Student: A tryptophan sits in a loop of this target, right beside a cysteine. The target is a protein of the alkyl hydroperoxide reductase/thiol specific antioxidant/Mal allergen family. What does a binder meet there? Here are the two starting chains.
Target sequence: MKKTVLLLFLNFSVITINAQTAPTKADDDRGYIVKVGDLAPDNFSLKLTNGKTTTLKELHGKVVVLQFTASWCSVCRTEMPHLQKDVWEANQNKDLVLIGVDRDERLDKVQKFHADMKITYPLALDPGADIFGLFADKKSGVTRNVVIGRDGRIAFLTRLYSPTEFTAMVKVIDGLLANTSASAN
Starting binder sequence: QISISEIIRLMMLIRRLEKVEERAERAGGKDDGGRDDDDDDDDDEYERDQLKDELEQLLLEILERQ

Modelled complex:
């Protein structure tokens, strides 16, 4: 019994130091492959439903939000009006880009989804969930947002739709937009 | 607190997910020679992902109400 207390005391000292500066944790428990602070995977193209293509490399210097979604996703459908209003519309005159990445659906289905949801931010195709699989385990659930700062590093991750986590995401986005420097703060 | 309607919803989501997992095992999730190019696997995969998100979302909503 008391030998276990000694080992816990040593570990407690290390934990105490890290807890003073600890970022968000538990992202690994939610099926993410990436974590806050990582350079976002960027070896892919975002093929938008309007025929245009972009990349995270081209968007460097802007705040980029990737919404992972699908037309069959009811949680996504619940969240999308909030993304439209509080992320996209709220930041129209700022260096914000919001792109929905539609998991493994054909163009016509994604175009209909875009129209049905009455959103004005673009959707991109993700055949085979290949883009999704760079950020999260392909067997895990789709409803996610990835916030990428101006330096290309992941600044925030969401899973499902929690109004508390969504509000926290909006605050992170606001902070990133208020900082016009590409350097780390 | 969890309501009776939420308990029923959880039970139905779990039951549907179990059925989807059973179909996936028959069609191609196991190595018993089931090389089925039938689109049932794709339908089961979509439905599995949908049900997982709905189940996890319902649990999240219940826990946040605490």
């Amino acid at each position: 019994m008391k030998k276990t207390v000694l080992l816990l005391f040593l570990n407690f000292s290390v934990i105490t130091i890290n807890a003073q500066t600890a970022p968000t944790k538990a992202d690994d428990d939610r099926g993410y492959i990436v974590k806050v602070g990582d350079l976002a995977p960027d070896n892919f193209s975002l093929k938008l439903t309007n025929g245009k293509t972009t990349t995270l490399k081209e968007l460097h210097g802007k705040v980029v939000v990737l919404q992972f979604t699908a037309s069959w996703c009811s949680v996504c459908r619940t969240e999308m009006p909030h993304l439209q209003k509080d992320v996209w519309e709220a930041n129209q005159n700022k260096d914000l880009v919001l792109i929905g990445v539609d998991r493994d659906e054909r163009l016509d289905k994604v175009q209909k989804f875009h129209a049905d949801m009455k959103i004005t931010y673009p959707l991109a195709l993700d055949p085979g969930a290949d883009i999704f699989g760079l950020f999260a385990d392909k067997k895990s659930g789709v409803t996610r947002n990835v916030v990428i700062g101006r330096d290309g590093r992941i600044a925030f991750l969401t899973r499902l739709y929690s109004p508390t986590e969504f509000t926290a995401m909006v605050k992170v986005i606001d902070g990133l937009l208020a900082n016009t420097s590409a350097s780390a703060n | 607190q969890i309501s009776i309607s939420e308990i029923i919803r959880l039970m139905m989501l779990i039951r549907r997910l179990e059925k989807v997992e059973e179909r996936a095992e028959r069609a191609g999730g196991k190595d018993d020679g089931g090389r089925d190019d039938d689109d049932d696997d794709d339908d089961d995969e979509y439905e599995r992902d949908q049900l997982k998100d709905e189940l996890e979302q319902l649990l999240l909503e219940i826990l946040e109400r605490q």

Tutor: That tryptophan is the target's W72, and with C73 it begins a WCxxC motif of the kind known from thioredoxin-like proteins. Keep in mind that the structures and the binding outcomes alike are computed from modelled complexes, not measured.

In the starting model, helix 2 of this 66-residue minibinder makes the interface. Binder Y46, D49 and Q50 lie against W72, and D49 also pairs with the target's R103. Further along, binder D53 and E56 form salt bridges with the target's R159, while Q57 and L60 cover its L160. Binder E54 and E64 hydrogen-bond to the target's S74 and S162.

Student: Take E to N at position 54 together with E to H at position 64. Both remove a negative charge from helix 2. What happens?

Tutor: The pair is predicted to be badly damaging, so the baseline stays. The baseline has E54 bonded to the target's S74 and E64 to its S162. With N54 and H64 the model finds no placement it can trust, so the new contacts are unknown. Both new side chains are polar but differ in size and charge from glutamate, which may be why they don't substitute. The two effects can't be separated.

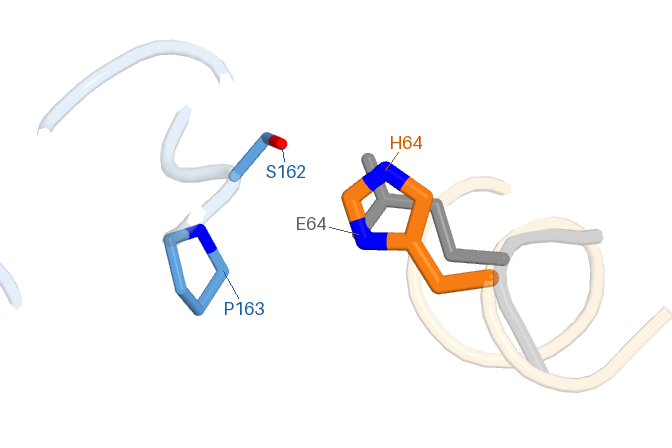
Close-up of E to H at position 64, laid onto the earlier design's pose, with the old side chain gray, the new one orange and target residues S162 and P163 blue. In every panel, a dashed line is a polar contact in that particular model; some don't hold up in repeat predictions, and the text doesn't count them.

Student: Now D to E at position 53, with Q to E at position 57. The first keeps the charge and lengthens the side chain; the second adds a charge.

Tutor: This variant is a poorer predicted binder, and neither edit is kept. D53 does a great deal in the baseline: it pairs with the target's R159, bonds to T143 and to the backbone of V142 and T143, and touches G141 and L160. Q57 lies on V75, L160 and Y161 and bonds to Y161's backbone. No dependable pose emerges for the variant. The longer acid may simply not fit where D53 does, though the Q57 edit could share the blame.

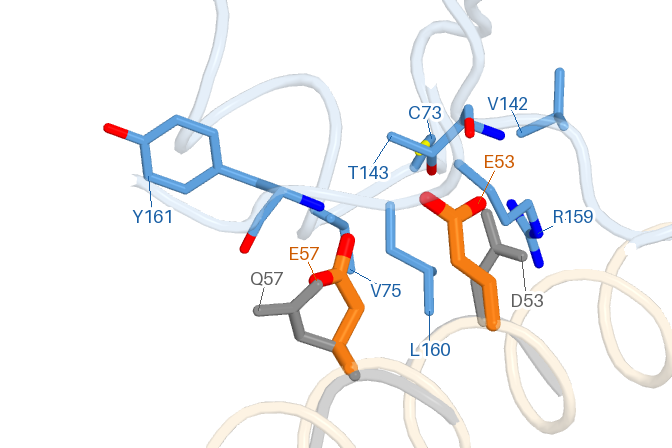
Close-up of D to E at position 53 and Q to E at position 57, laid onto the earlier design's pose, with target residues C73, V75, V142, T143, R159, L160 and Y161.

Student: What about a large aromatic there, D to W at position 53, along with L to H at position 60?

Tutor: Predicted affinity is far lower, and the baseline is unchanged. W53 can't supply the negative charge that D53 offers R159, and H60 replaces a greasy side chain that rests on the target's L160 and S162. The model can't place this variant with confidence, so how the loss divides between the edits is open.

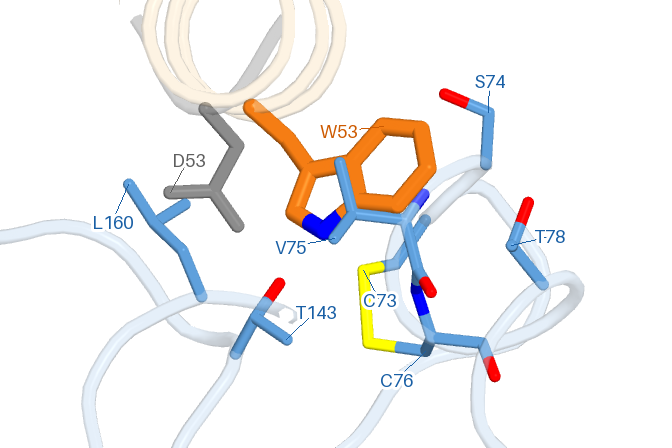
Close-up of D to W at position 53, laid onto the earlier design's pose, with target residues C73, S74, V75, C76, T78, T143 and L160.

Student: Next, E to T at position 56 with E to D at position 64. One loses its charge; the other keeps it on a shorter side chain.

Tutor: A large predicted loss, so both glutamates remain. E56 holds a salt bridge with the target's R159, which an uncharged threonine can't make. E64 bonds to S162, and aspartate has less reach. Either change could hurt, and with no reliable pose the model doesn't say which matters more.

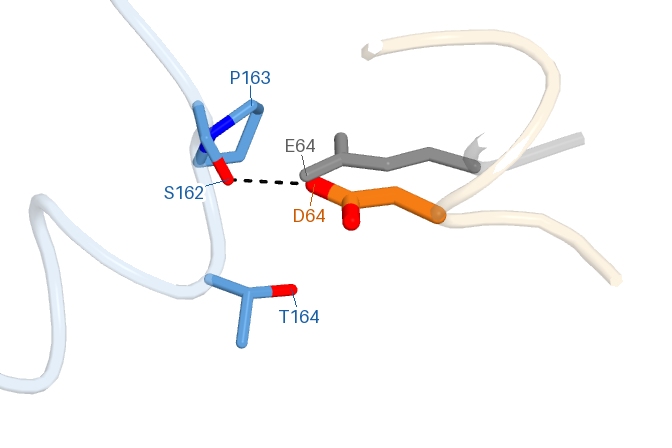
Close-up of E to D at position 64, with target residues S162, P163 and T164.

Student: Suppose helix 2 becomes greasier: E to L at position 47 and E to L at position 64.

Tutor: The pair is predicted to weaken binding, and it is dropped. E47 has no steady contact with the target in the baseline, whereas E64 has its hydrogen bond to S162. Leucine can't form that bond, a likely part of the loss. The variant's own pose is too uncertain to check this, or to clear L47.

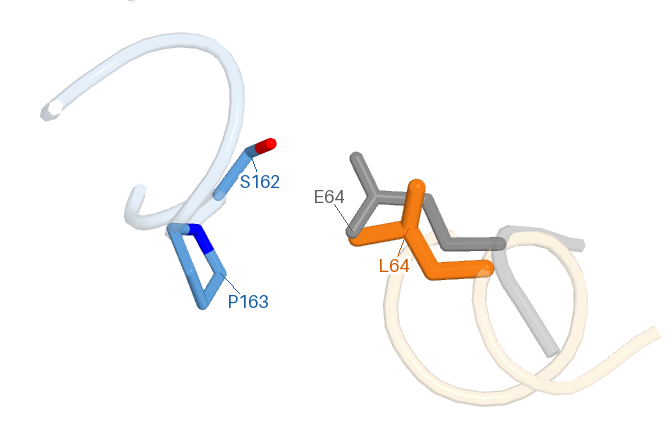
Close-up of E to L at position 64, laid onto the earlier design's pose, with target residues S162 and P163.

Student: And Y to L at position 46 with D to M at position 53?

Tutor: It is a much poorer predicted binder; the baseline stands. Y46 lies on W72 and bonds to the backbone of the target's D104, and leucine could keep only the greasy part of that role. M53 is uncharged, so it can't pair with R159. Again the modelled placement is not trustworthy, and the two edits share the result.

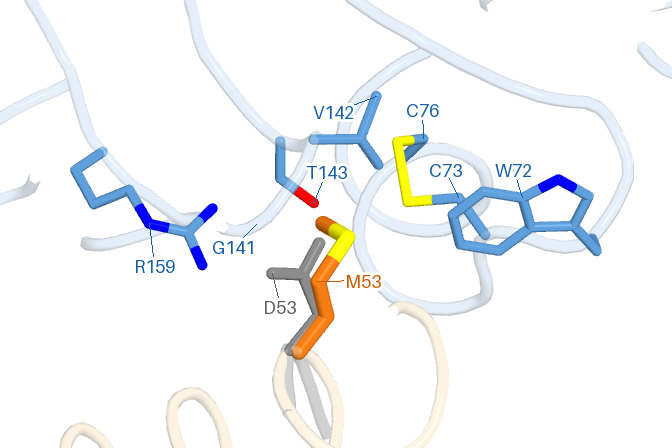
Close-up of D to M at position 53, laid onto the earlier design's pose, with target residues W72, C73, C76, G141, V142, T143 and R159.

Student: Now smaller side chains: D to S at position 53 and Q to G at position 57.

Tutor: Predicted to be severely damaging, so D53 and Q57 are retained. Serine is polar but has no charge for R159, and glycine has no side chain to cover V75, L160 and Y161 or to bond to Y161's backbone. Those losses probably add up, although the model gives no firm pose to confirm it.

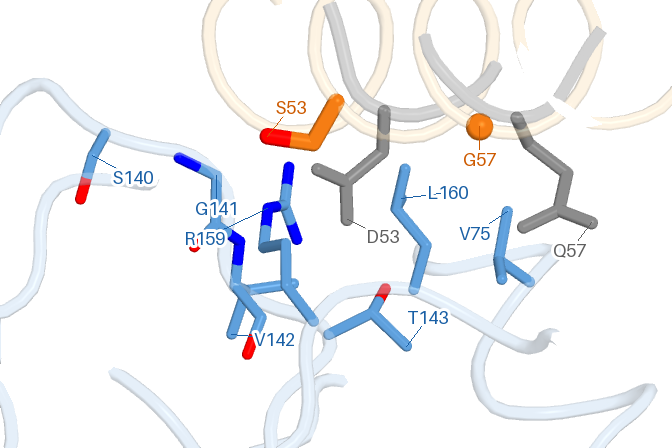
Close-up of D to S at position 53 and Q to G at position 57, laid onto the earlier design's pose, with target residues V75, S140, G141, V142, T143, R159 and L160.

Student: Here is a single edit: E to T at position 56.

Tutor: Alone, it brings a large predicted loss, and E56 stays. This is informative, because nothing else changes. The baseline contact at stake is the salt bridge to the target's R159, and losing that charge is the likeliest reason. The variant itself has no settled pose.

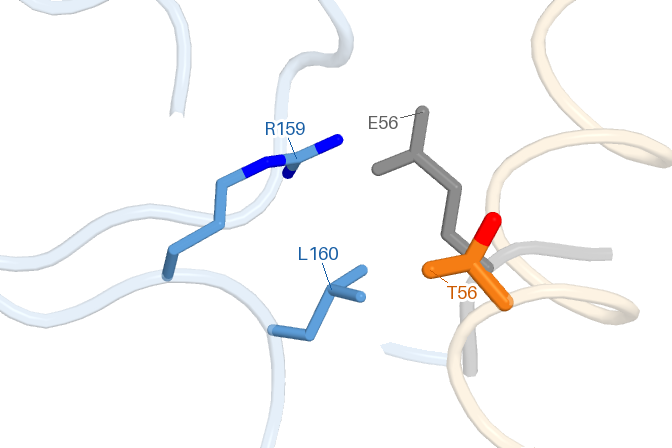
Close-up of E to T at position 56, with target residues R159 and L160.

Student: Another single edit: L to R at position 60, swapping a greasy side chain for a long, positive one.

Tutor: Predicted affinity is lower, and the baseline keeps L60. This time the variant can be placed, but the binder has shifted. L60 rested on L160 and S162; R60 instead lies against W72, with its positive charge near the target's K109. That repulsion, plus the lost greasy contact, probably explains the result.

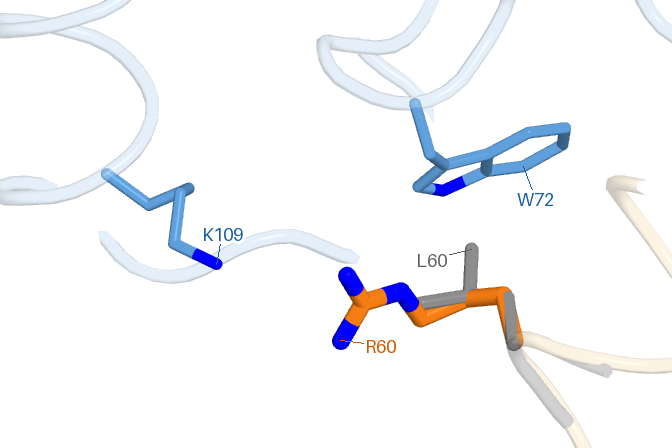
Close-up of L to R at position 60, with the old binder laid onto the new pose and target residues W72 and K109.

Student: E to Q at position 54 and E to W at position 64: one subtle, one bulky?

Tutor: Together they are predicted to weaken binding greatly, so neither is adopted. The baseline bonds involved are E54 to S74 and E64 to S162. Tryptophan is far bulkier than glutamate and may not fit beside S162, but no confident placement backs this up, and Q54 may contribute too.

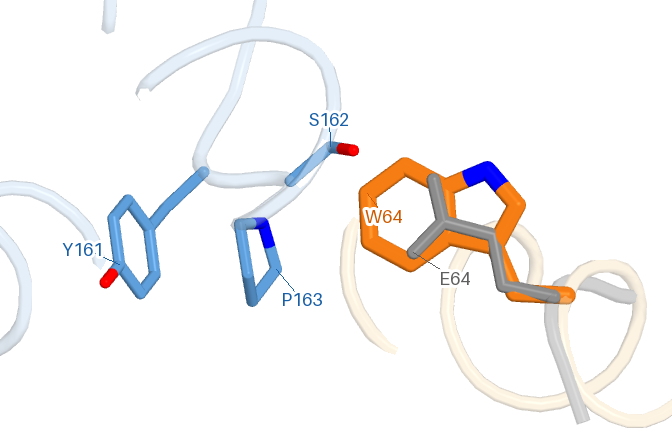
Close-up of E to W at position 64, laid onto the earlier design's pose, with target residues Y161, S162 and P163.

Student: What does Q to K at position 50 do, on its own, beside W72?

Tutor: It is a better predicted binder, and K50 joins the baseline. Q50 lay against W72, and so does K50, while the binder as a whole shifts. The listed contacts don't explain the gain; what we can say is that a positive charge suits this spot in the predictions.

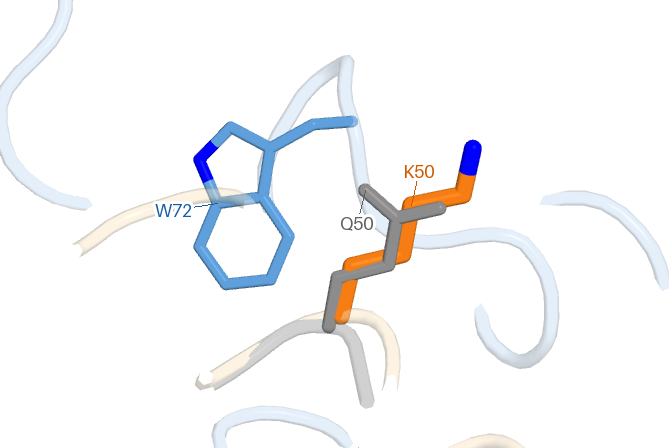
Close-up of Q to K at position 50, with target residue W72.

Student: On that new baseline, try E to D at position 64 by itself.

Tutor: The shorter acid gives a predicted loss, so E64 remains. E64 bonds to the target's S162, whereas D64 only grazes it. The charge is the same, so shorter reach is the natural suspect.

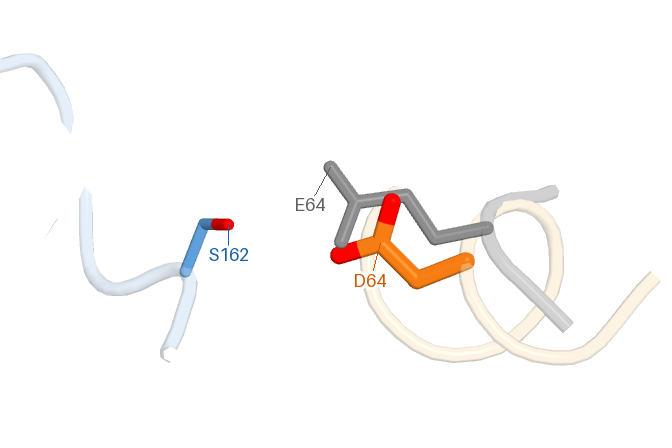
Close-up of E to D at position 64, with the old binder laid onto the new pose and target residue S162.

Student: And D to N at position 49 with E to Q at position 54, which removes two negative charges?

Tutor: Predicted affinity falls sharply, and the pair is rejected. Yet the local contacts look similar: residue 49 lies on W72 before and after, and residue 54 keeps its hydrogen bond to S74, though E54's packing there is gone. The pair with R103 was already absent from this baseline. The binder shifts, but these contacts don't account for so large a drop.

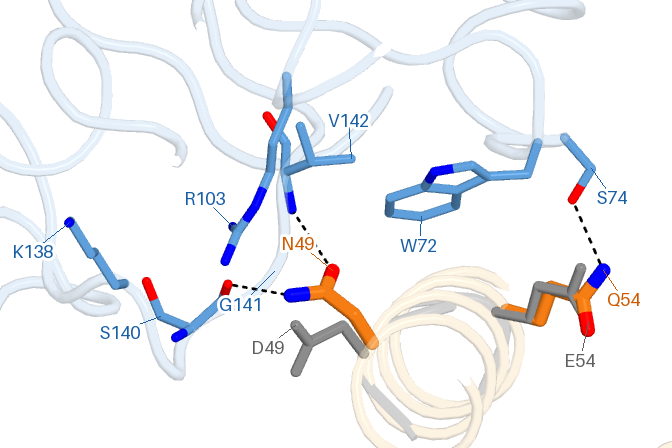
Close-up of D to N at position 49 and E to Q at position 54, with the old binder laid onto the new pose and target residues W72, S74, R103, K138, S140, G141 and V142.

Student: Now Y to Q at position 46 with E to D at position 54. That trades an aromatic for an amide and shortens an acid.

Tutor: The pair is predicted to be advantageous, and both edits are carried forward. On paper they give things up: Y46 lay on W72 and bonded to D104, while Q46 only lies on W72, and D54 merely brushes S74 and V75 where E54 bonded to S74. In exchange, the binder's K50 now bonds to S74. That new bond may help, but the model can't credit either edit alone.

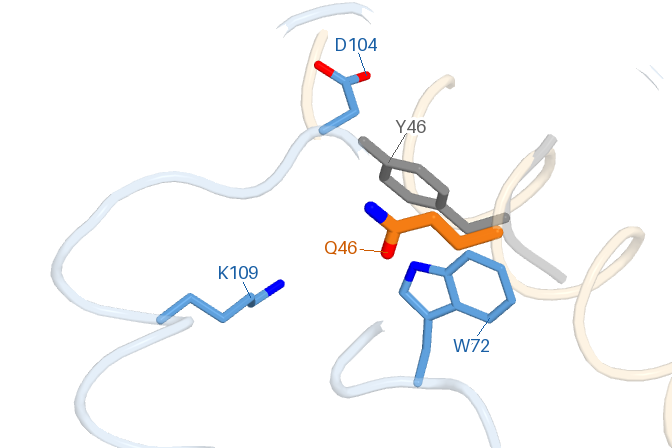
Close-up of Y to Q at position 46, with target residues W72, D104 and K109.

Student: From there, D to Q at position 53 and D to T at position 54?

Tutor: A heavy predicted loss; both aspartates stay. Q53 is polar but neutral, so it can't replace D53's salt bridge with R159. D54 had only a light touch on S74 and V75, which makes position 53 the likelier culprit, though no sure pose supports that and the edits came together.

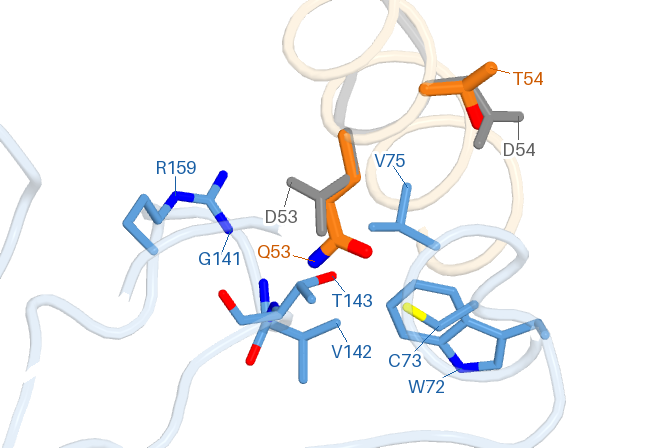
Close-up of D to Q at position 53 and D to T at position 54, laid onto the earlier design's pose, with target residues W72, C73, V75, G141, V142, T143 and R159.

Student: How about D to A at position 49, beside W72, with L to V at position 59, which has no steady target contact?

Tutor: The variant is predicted to strengthen binding, and it becomes the baseline. A49 still lies on W72, and V59 still touches nothing steadily. The binder shifts, and other residues gain: K52 bonds to the backbone of the target's K139 and lies on S140, and E56 adds contact with L160. The smaller alanine may let the helix settle differently, but L59V came along, so the credit is shared.

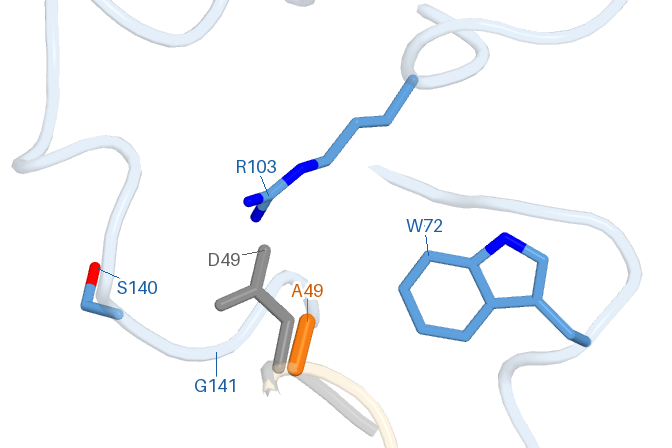
Close-up of D to A at position 49, with the old binder laid onto the new pose and target residues W72, R103, S140 and G141.

Student: Then G to K at position 33, in a loop, with E to Q at position 64?

Tutor: Predicted affinity is essentially unchanged, so the baseline keeps G33 and E64. Residue 33 has no steady target contact either way, and Q64 keeps the hydrogen bond to S162. Glutamine is about as long as glutamate, which suggests that reach matters more here than charge.

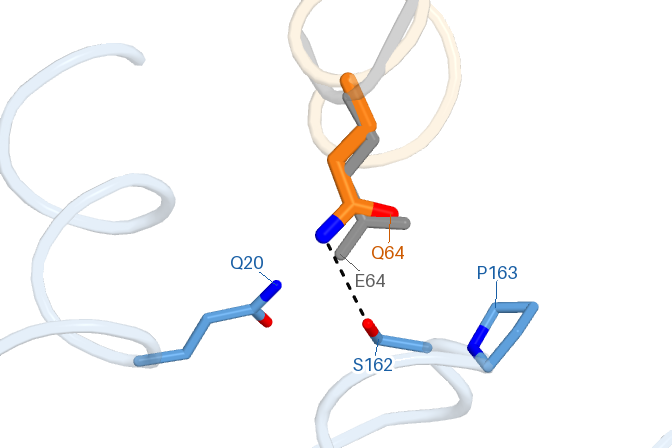
Close-up of E to Q at position 64, with the old binder laid onto the new pose and target residues Q20, S162 and P163.

Student: Which design comes out on top, then?

Tutor: The one carrying Q46, A49, K50, D54 and V59. It is a far better predicted binder than the start, though whether it binds in reality is unknown.
Best design sequence: QISISEIIRLMMLIRRLEKVEERAERAGGKDDGGRDDDDDDDDDEQERAKLKDDLEQLVLEILERQ

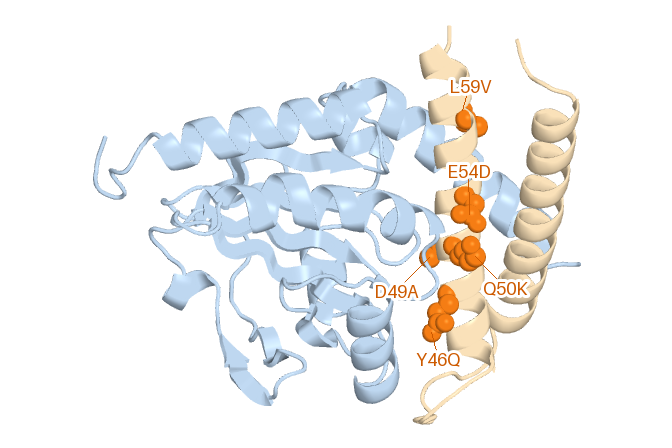
The whole final complex, with the target pale blue, the binder pale orange and the side chains that differ from the start shown as orange spheres.

Student: So what does this target want from a binder?

Tutor: The predictions favor a helix that lies over W72 and anchors itself at R159. Near W72, they favor lysine at position 50, which gained on its own. Glutamine at 46 and alanine at 49 also serve, but each arrived with a partner edit.

At R159, keep negative charge. E56 is the clearest case, since threonine alone cost a great deal. At D53, every replacement lost, whether longer, greasy, bulky or neutral, but always alongside another edit, so the case is strong rather than proven. Q57 looks best left as a neutral amide, with the same caution.

Position 60 wants a greasy side chain: arginine failed alone, and histidine failed in a pair. Position 64 wants a side chain long enough to bond to S162. Glutamate and glutamine both manage it, while aspartate falls short. Position 54 is less clear, as aspartate appears in a winning pair and asparagine, glutamine and threonine only in losing ones.

Avoid positive charge close to K109. Binder D42 and E45 also sit near the target's D104, where like charges may repel, but no edit tested that.